# Nanobody edits against a PRC-barrel domain-containing protein

The target is a PRC-barrel domain-containing protein from the Terrabacteria group, or possibly one domain of it.

Target sequence: MTTTTTTHPDATGPVLRLRPPRPVARTRGSLHILDVRDDLSRISRANGEIVGYVDRIDVAGGPAFRARRFVPAERRFVALPSVWSADDAVDMLRF

Starting nanobody, the first baseline: QLQLVESGGGLVQPGGSLRLSCEASGFIFGITGDGWYRQAPGKQRELVAFIFSPSSSYYADSVKGRFTISRDNAKNTVYLQMNSLRPEDTAIYYCAKYIWDVISGIGRANVYWGKGTPVTVSS

Predicted structure:
Amino acid sequence: MTTTTTTHPDATGPVLRLRPPRPVARTRGSLHILDVRDDLSRISRANGEIVGYVDRIDVAGGPAFRARRFVPAERRFVALPSVWSADDAVDMLRF
Amino acid sequence: QLQLVESGGGLVQPGGSLRLSCEASGFIFGITGDGWYRQAPGKQRELVAFIFSPSSSYYADSVKGRFTISRDNAKNTVYLQMNSLRPEDTAIYYCAKYIWDVISGIGRANVYWGKGTPVTVSS
């Protein structure tokens, strides 16, 4: 058995842009999504509590999306599995 | 050394059911999560379901309402109950265990994969 699954990209070097687009706010279910950059969204509850972030990561097979979930008891973010759509990544932050 | 063993795959008719099991052995330390992925020939491996303790779970839209992920911590086993199976569910199913090392503070998981168990849904 081989371990030849698609690897997650580790290359996170900055993309130099003079001015990112203005943040776009939207909702999905009970979660509020704020697109703070092309490749980064902040996810919160209606009361403003931040529950996580979603990154867009450019990989060989096309853009992948990774949610980072805040774990309050540990006061840290954990990176959840990458998926092929931003909305699927946001869905991983519902609980 | 963590080892994951899947079982429960096989050949089933459309509308049928299967229950996949993933038993983990070895030492586990830190925050954990468990997932089921699938890969059909010529397609990318996709996340089917993910469970993040406690009581938090995610399902791909294509399987919502039909599949249920669950966990038995006493047995170190993760299950995928697959109901109302369709031909498009045909794939090799892999379990994956995500382990976050809270001591390091890095936020990335070490991901451990099973060898896969094939599921074929065909008349």

All structures and binding outcomes here are computed predictions, not measurements.

## Mutant 1

Problem: Is binding predicted to be tighter or looser after G107E in the binder's CDR3?

Solution: Tighter, and this mutant becomes the baseline. Glycine offers only a backbone hydrogen bond with target A79. Glutamate keeps it, forms a salt bridge with target R68 and rests against target F77, so its charge and length probably both help. Elsewhere, binder I106 gains a backbone hydrogen bond to target R76, while binder W100 stops packing against target A79.

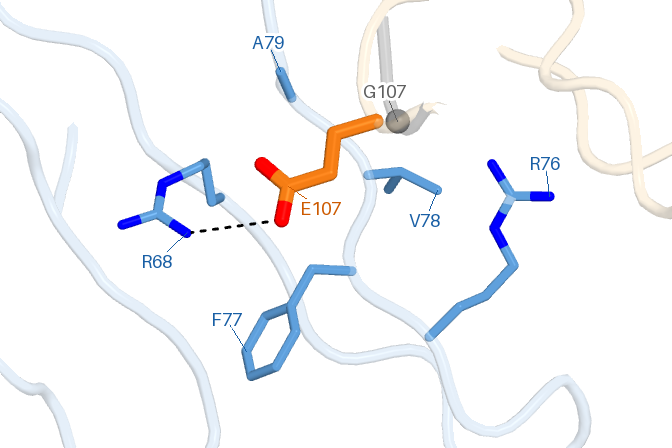
G107E near target R68, F77 and A79, with the old side chain gray, the new one orange and target residues blue. Throughout, dashed lines are the polar contacts of just the one model drawn; the discussion ignores those that don't recur across predictions.

## Mutant 2

Problem: Is V102L, in CDR3, expected to be deleterious to binding?

Solution: No, it is predicted to be neutral, and the baseline stays. Valine only grazes target E74 and R76. The longer leucine settles against E74, but a hydrocarbon beside a charged side chain apparently adds little.

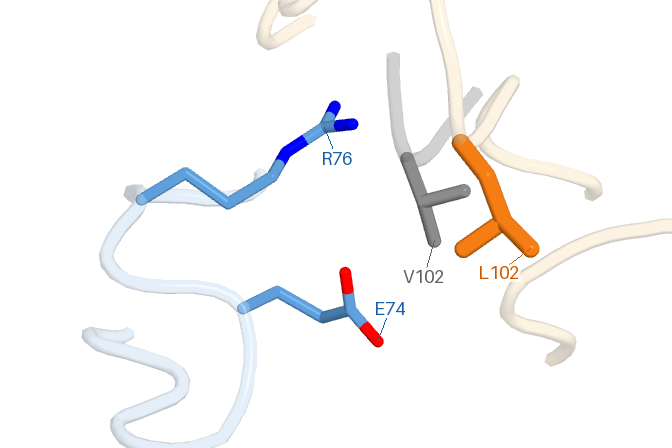
V102L beside target E74 and R76.

## Mutant 3

Problem: Is the interaction likely to be reinforced by the CDR3 edits Y98W and V102F?

Solution: No, it is predicted to be severely undermined, and neither edit is kept. In the baseline, binder Y98 lies against target P81, and binder V102 skims target E74 and R76. The mutant cannot be placed reliably, so its contacts are unknown. Either larger side chain might crowd the interface.

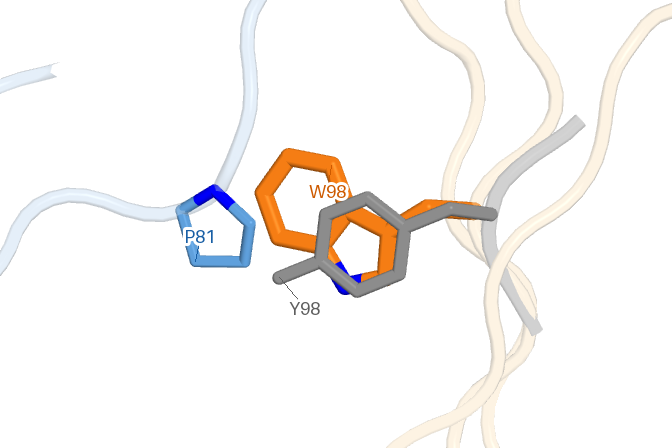
Y98W overlaid on the baseline pose, with target P81.

## Mutant 4

Problem: How, does F50V in CDR2 change predicted binding?

Solution: It erodes it sharply, and the baseline stands. Binder F50 presses against target P81, whereas the valine mutant yields no trustworthy complex. Aromatic rings pair well with proline, and valine is probably too short to replace that contact.

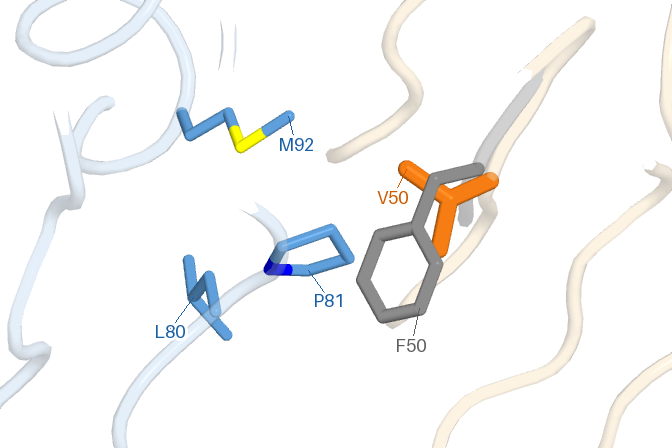
F50V overlaid on the baseline pose, with target L80, P81 and M92.

## Mutant 5

Problem: Tighter or looser predicted binding after Y58K in CDR2?

Solution: Much looser, so the edit is dropped. Binder Y58 sits against target D88 and M92, and with lysine no dependable binding mode emerges. Although lysine could in principle pair with D88, the result suggests that a positive charge cannot replace the broad ring.

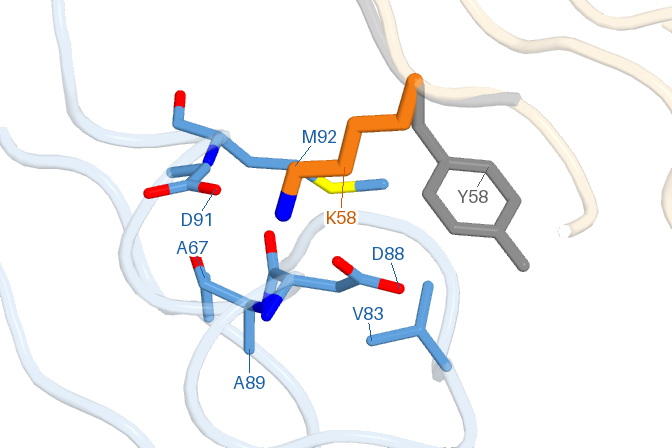
Y58K overlaid on the baseline pose, with target V83, D88, D91 and M92.

## Mutant 6

Problem: Are F50V and S53K together, both in CDR2, deleterious to binding?

Solution: Yes, they are predicted to be highly deleterious, and neither is kept. Binder F50 normally meets target P81, and binder S53 brushes target R69. The mutant's placement is uncertain. Lysine might be repelled by R69, but F50V alone is already very damaging, so the effect of S53K cannot be read.

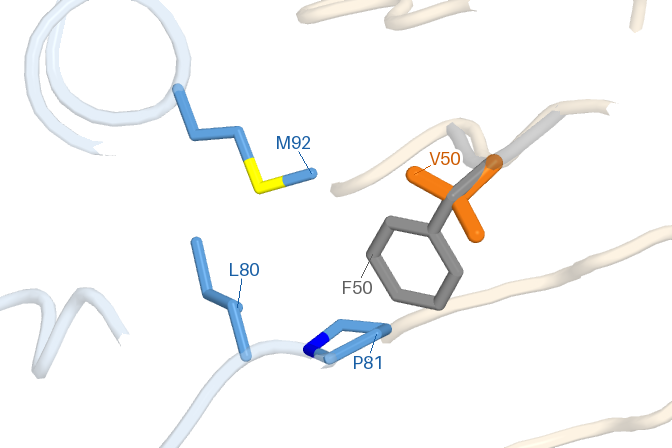
F50V in this mutant, overlaid on the baseline pose with target L80, P81 and M92.

## Mutant 7

Problem: Is I31H, in CDR1, likely to reinforce the interaction?

Solution: No, it is predicted to undermine it, and isoleucine stays. Binder I31 leans on target E74 and R76. Histidine trades that packing for a hydrogen bond to E74, and binder D101 loses its backbone hydrogen bond to R76. The new polar contact seems not to repay these losses.

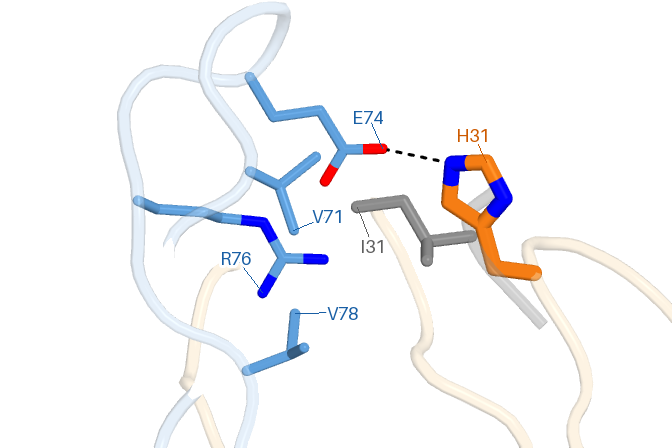
I31H among target V71, E74, R76 and V78.

## Mutant 8

Problem: Briefly, how do Y58V in CDR2 and D101Q in CDR3 change binding?

Solution: They greatly erode predicted binding, and the baseline is unchanged. Before the edits, binder Y58 contacts target D88 and M92, and the backbone of binder D101 hydrogen-bonds to target R76. Afterward, no reliable complex is modelled. Losing the ring is a plausible cause, given Y58K, but D101Q may contribute.

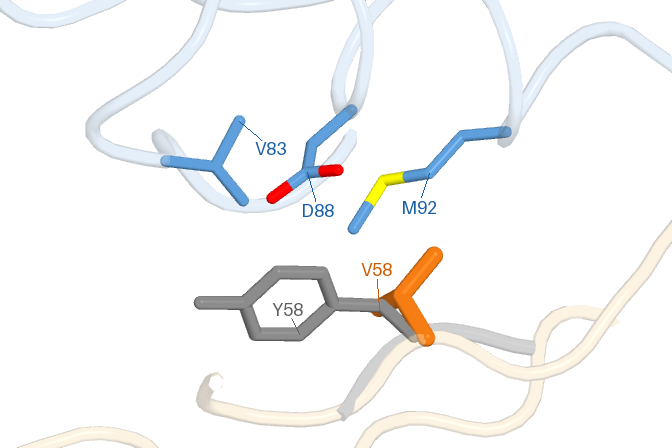
Y58V overlaid on the baseline pose, with target V83, D88 and M92.

## Mutant 9

Problem: Is modelled binding tighter or looser after E107S in CDR3?

Solution: Looser, so glutamate stays. Serine preserves the backbone hydrogen bond with target A79 but gives up the salt bridge to target R68 and the packing against target F77. Binder W100 regains its packing against A79, evidently without compensating. Glycine and serine both trail glutamate, which points to its side chain as the advantage.

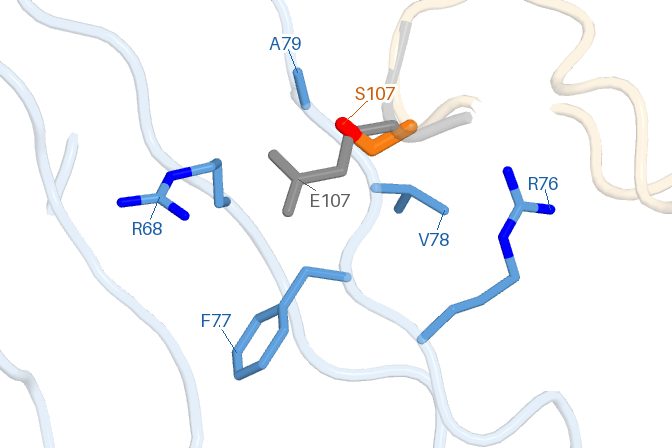
E107S near target R68, F77 and A79.

## Mutant 10

Problem: Is Y98L, in CDR3, deleterious to binding?

Solution: Yes, it is computed to be strongly deleterious and is not kept. Tyrosine lies against target P81, while the leucine mutant has no well-defined position on the target. As at binder position 50, an aliphatic side chain appears to be a poor substitute for a ring beside this proline.

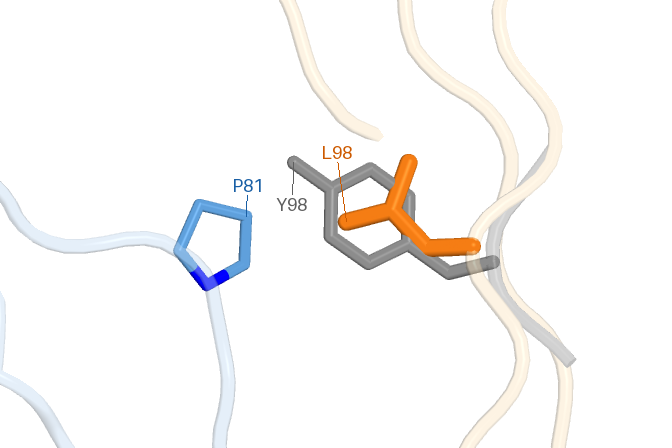
Y98L overlaid on the baseline pose, with target P81.

## Mutant 11

Problem: Are the CDR2 edits S56Y and Y58G likely to reinforce the interaction?

Solution: No, they are expected to undermine it badly, and the baseline holds. Binder S56 hydrogen-bonds to target R69, and binder Y58 covers target D88 and M92. The mutant's contacts cannot be assigned with confidence. A ring at 56 apparently does not replace the one at 58, though either edit could do harm.

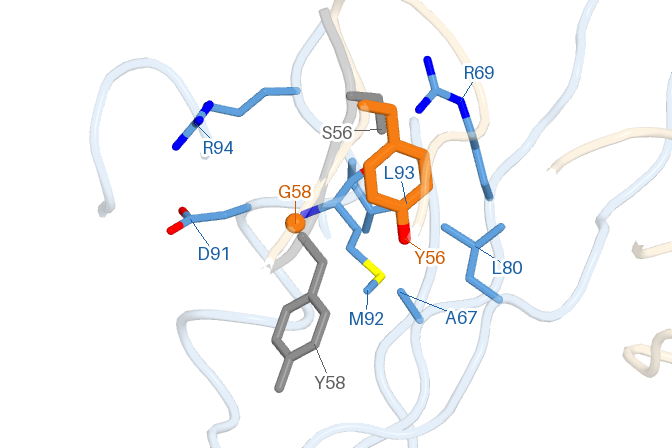
S56Y and Y58G overlaid on the baseline pose, with target R69, D91, M92 and R94.

## Mutant 12

Problem: In short, what does S55M in CDR2 do to binding?

Solution: It leaves predicted binding about as is and is not carried forward. Serine has no consistent target contact in this baseline, and methionine only just reaches target F95. So glancing a touch probably buries too little surface to matter.

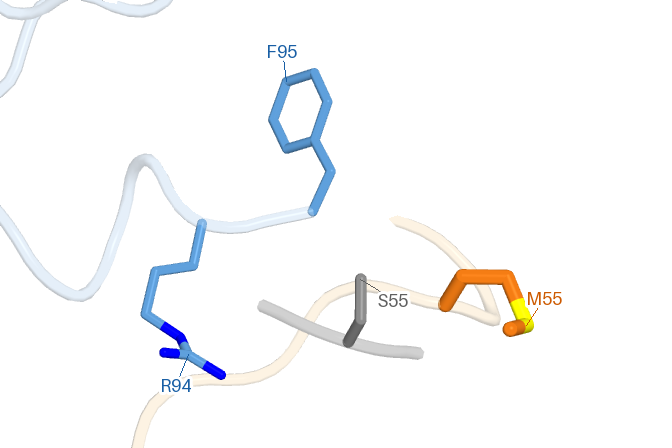
S55M beside target R94 and F95.

## Mutant 13

Problem: Tighter or looser predicted binding after V102S and I106S in CDR3?

Solution: Tighter, and both edits join the baseline. Binder S102 grazes target E74 and R76, as valine does. Binder position 106 goes from a backbone hydrogen bond with R76 to a light touch, while the backbone of binder W100 gains a bond to that arginine. Small polar residues may suit this charged patch better than hydrophobic ones, but the contacts do not clearly explain the gain, and neither edit is tested alone.

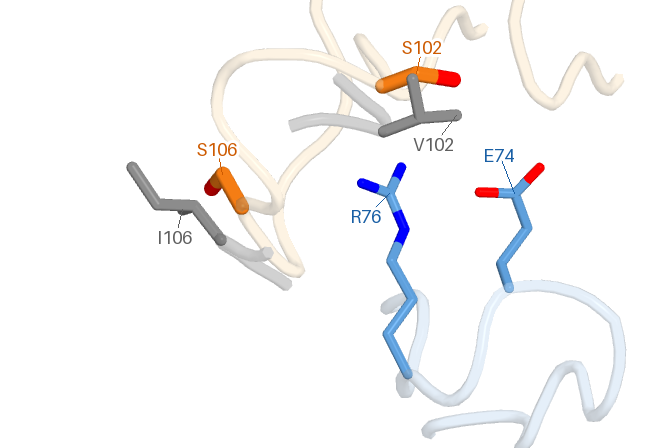
V102S and I106S beside target E74 and R76.

## Mutant 14

Problem: Is combining F52Y and Y58H in CDR2 deleterious to binding?

Solution: Yes, it is predicted to be very deleterious, and neither edit is kept. Binder F52 meets target R69, V78 and L80, and tyrosine loses V78. At binder position 58, histidine still touches target D88 and M92 but lacks tyrosine's packing on target V83 and hydrogen bond to D88. The binder also shifts, and its K64 is no longer near the like-charged target R28. The lost contacts probably outweigh that relief, though the blame cannot be divided between the edits.

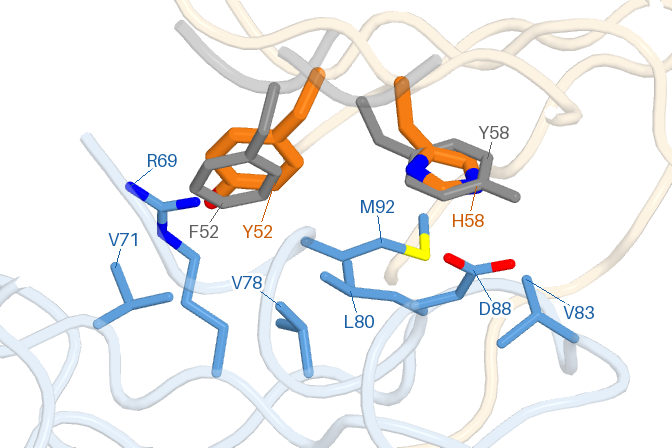
F52Y and Y58H with target R69, V78, L80, V83, D88 and M92.

## Mutant 15

Problem: Is the interaction likely to be reinforced by S106G in CDR3?

Solution: No, it is predicted to stay much the same, and serine remains. Where serine only brushes target R76, glycine forms a backbone hydrogen bond to it. Binder I31 gains packing against R76, while binder W100 loses its backbone bond there. These exchanges may simply cancel.

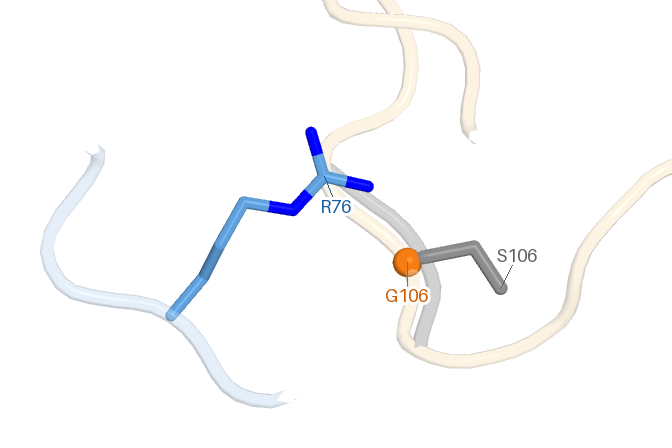
S106G beside target R76.

## Mutant 16

Problem: How, in brief, do S56D and Y58V in CDR2 change binding?

Solution: They erode computed binding severely and are dropped. The baseline has binder S56 hydrogen-bonded to target R69, and binder Y58 against target V83, D88 and M92, with a hydrogen bond to D88. The mutant gives no credible docked structure. Any attraction between aspartate and R69 seems unable to offset losing the ring, and S56D could itself be harmful.

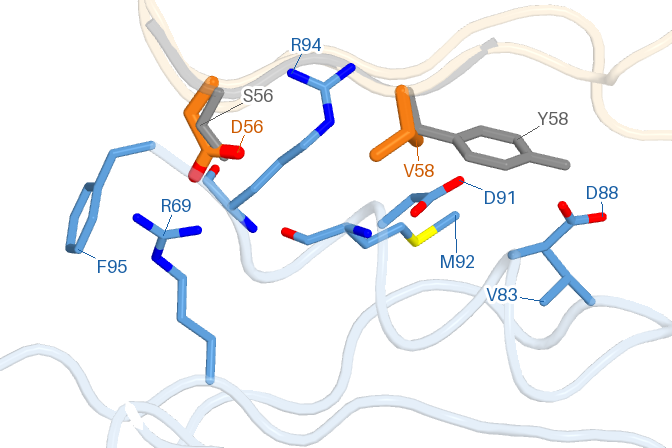
S56D and Y58V overlaid on the baseline pose, with target R69, V83, D88 and M92.

## Mutant 17

Problem: Is binding expected to be tighter or looser after S106E in CDR3?

Solution: Neither, really, so the baseline stays. Serine's light contact with target R76 becomes a backbone hydrogen bond, and binder W100 loses its own bond to R76. No salt bridge appears. With serine, glycine and glutamate faring alike, the side chain seems to contribute little here.

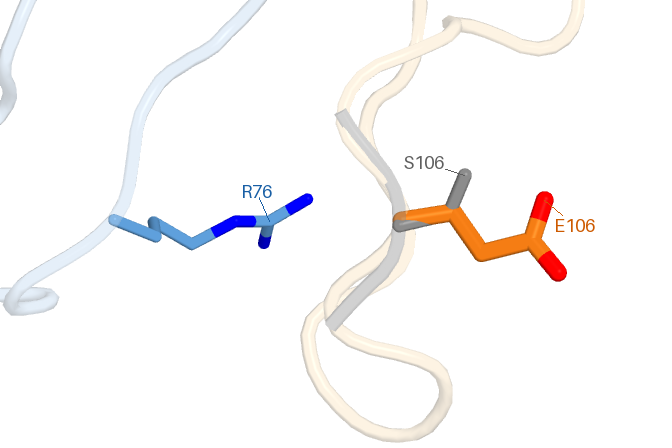
S106E beside target R76.

## Mutant 18

Problem: Is S57I, in CDR2, deleterious to binding?

Solution: No, it is predicted to be highly advantageous, and this mutant becomes the baseline. Serine makes a backbone hydrogen bond to target R94, which isoleucine hardly touches. Around it, however, binder S55 and S56 gain hydrogen bonds to the backbones of target R94 and M92, respectively. Binder K64 leaves the like-charged target R28 and forms a salt bridge with target D88, while binder Y58 loses its hydrogen bond to D88. The benefit looks indirect: the β-branched isoleucine may favor a backbone shape that seats its neighbors better.

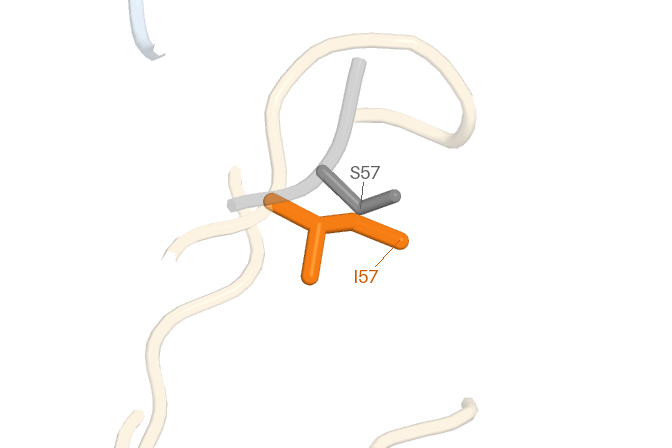
Close-up of S57I.

## What this target wants from a binder

The best design overall is mutant 18, which carries S57I, V102S, I106S and G107E. Its interface is modelled with confidence, and it is predicted to bind far better than the start.

Final sequence: QLQLVESGGGLVQPGGSLRLSCEASGFIFGITGDGWYRQAPGKQRELVAFIFSPSSIYYADSVKGRFTISRDNAKNTVYLQMNSLRPEDTAIYYCAKYIWDSISGSERANVYWGKGTPVTVSS

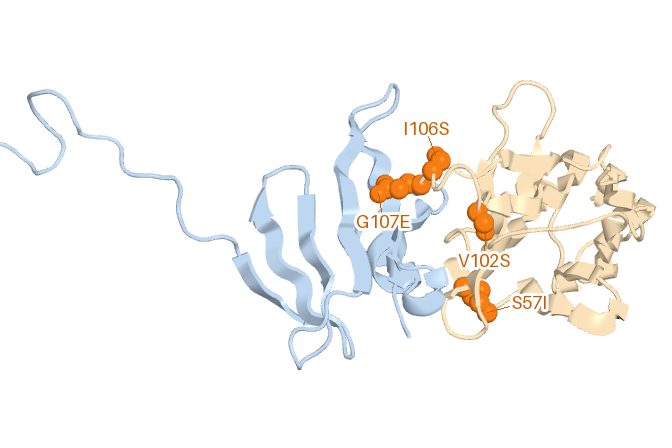
The final complex, with the target pale blue, the binder pale orange and side chains that differ from the start as orange spheres.

The predictions favor an aromatic core. Binder F50 and Y98 meet target P81, binder F52 and W100 cover target V78 and L80, and binder Y58 lies across target V83, D88 and M92. Single edits support the need for F50, Y58 and Y98, while the case for F52 and W100 rests mainly on their contacts.

Around that core, they favor binder glutamate at 107 to pair with target R68, and isoleucine at 31 to pack against target V71, E74 and R76. Isoleucine is also preferred at binder position 57, alongside serines at 55 and 56 that bond to the target backbone. Serines at binder positions 102 and 106 are favored as a pair.

The predictions argue against aliphatic replacements at binder positions 50 and 98, histidine at 31, small residues at 107, and enlarging 98 and 102 together. Every mutant that replaces binder Y58 fares far worse. Little is expected from a longer hydrophobic side chain at binder position 55 or 102, or from a charge at 106 that forms no salt bridge.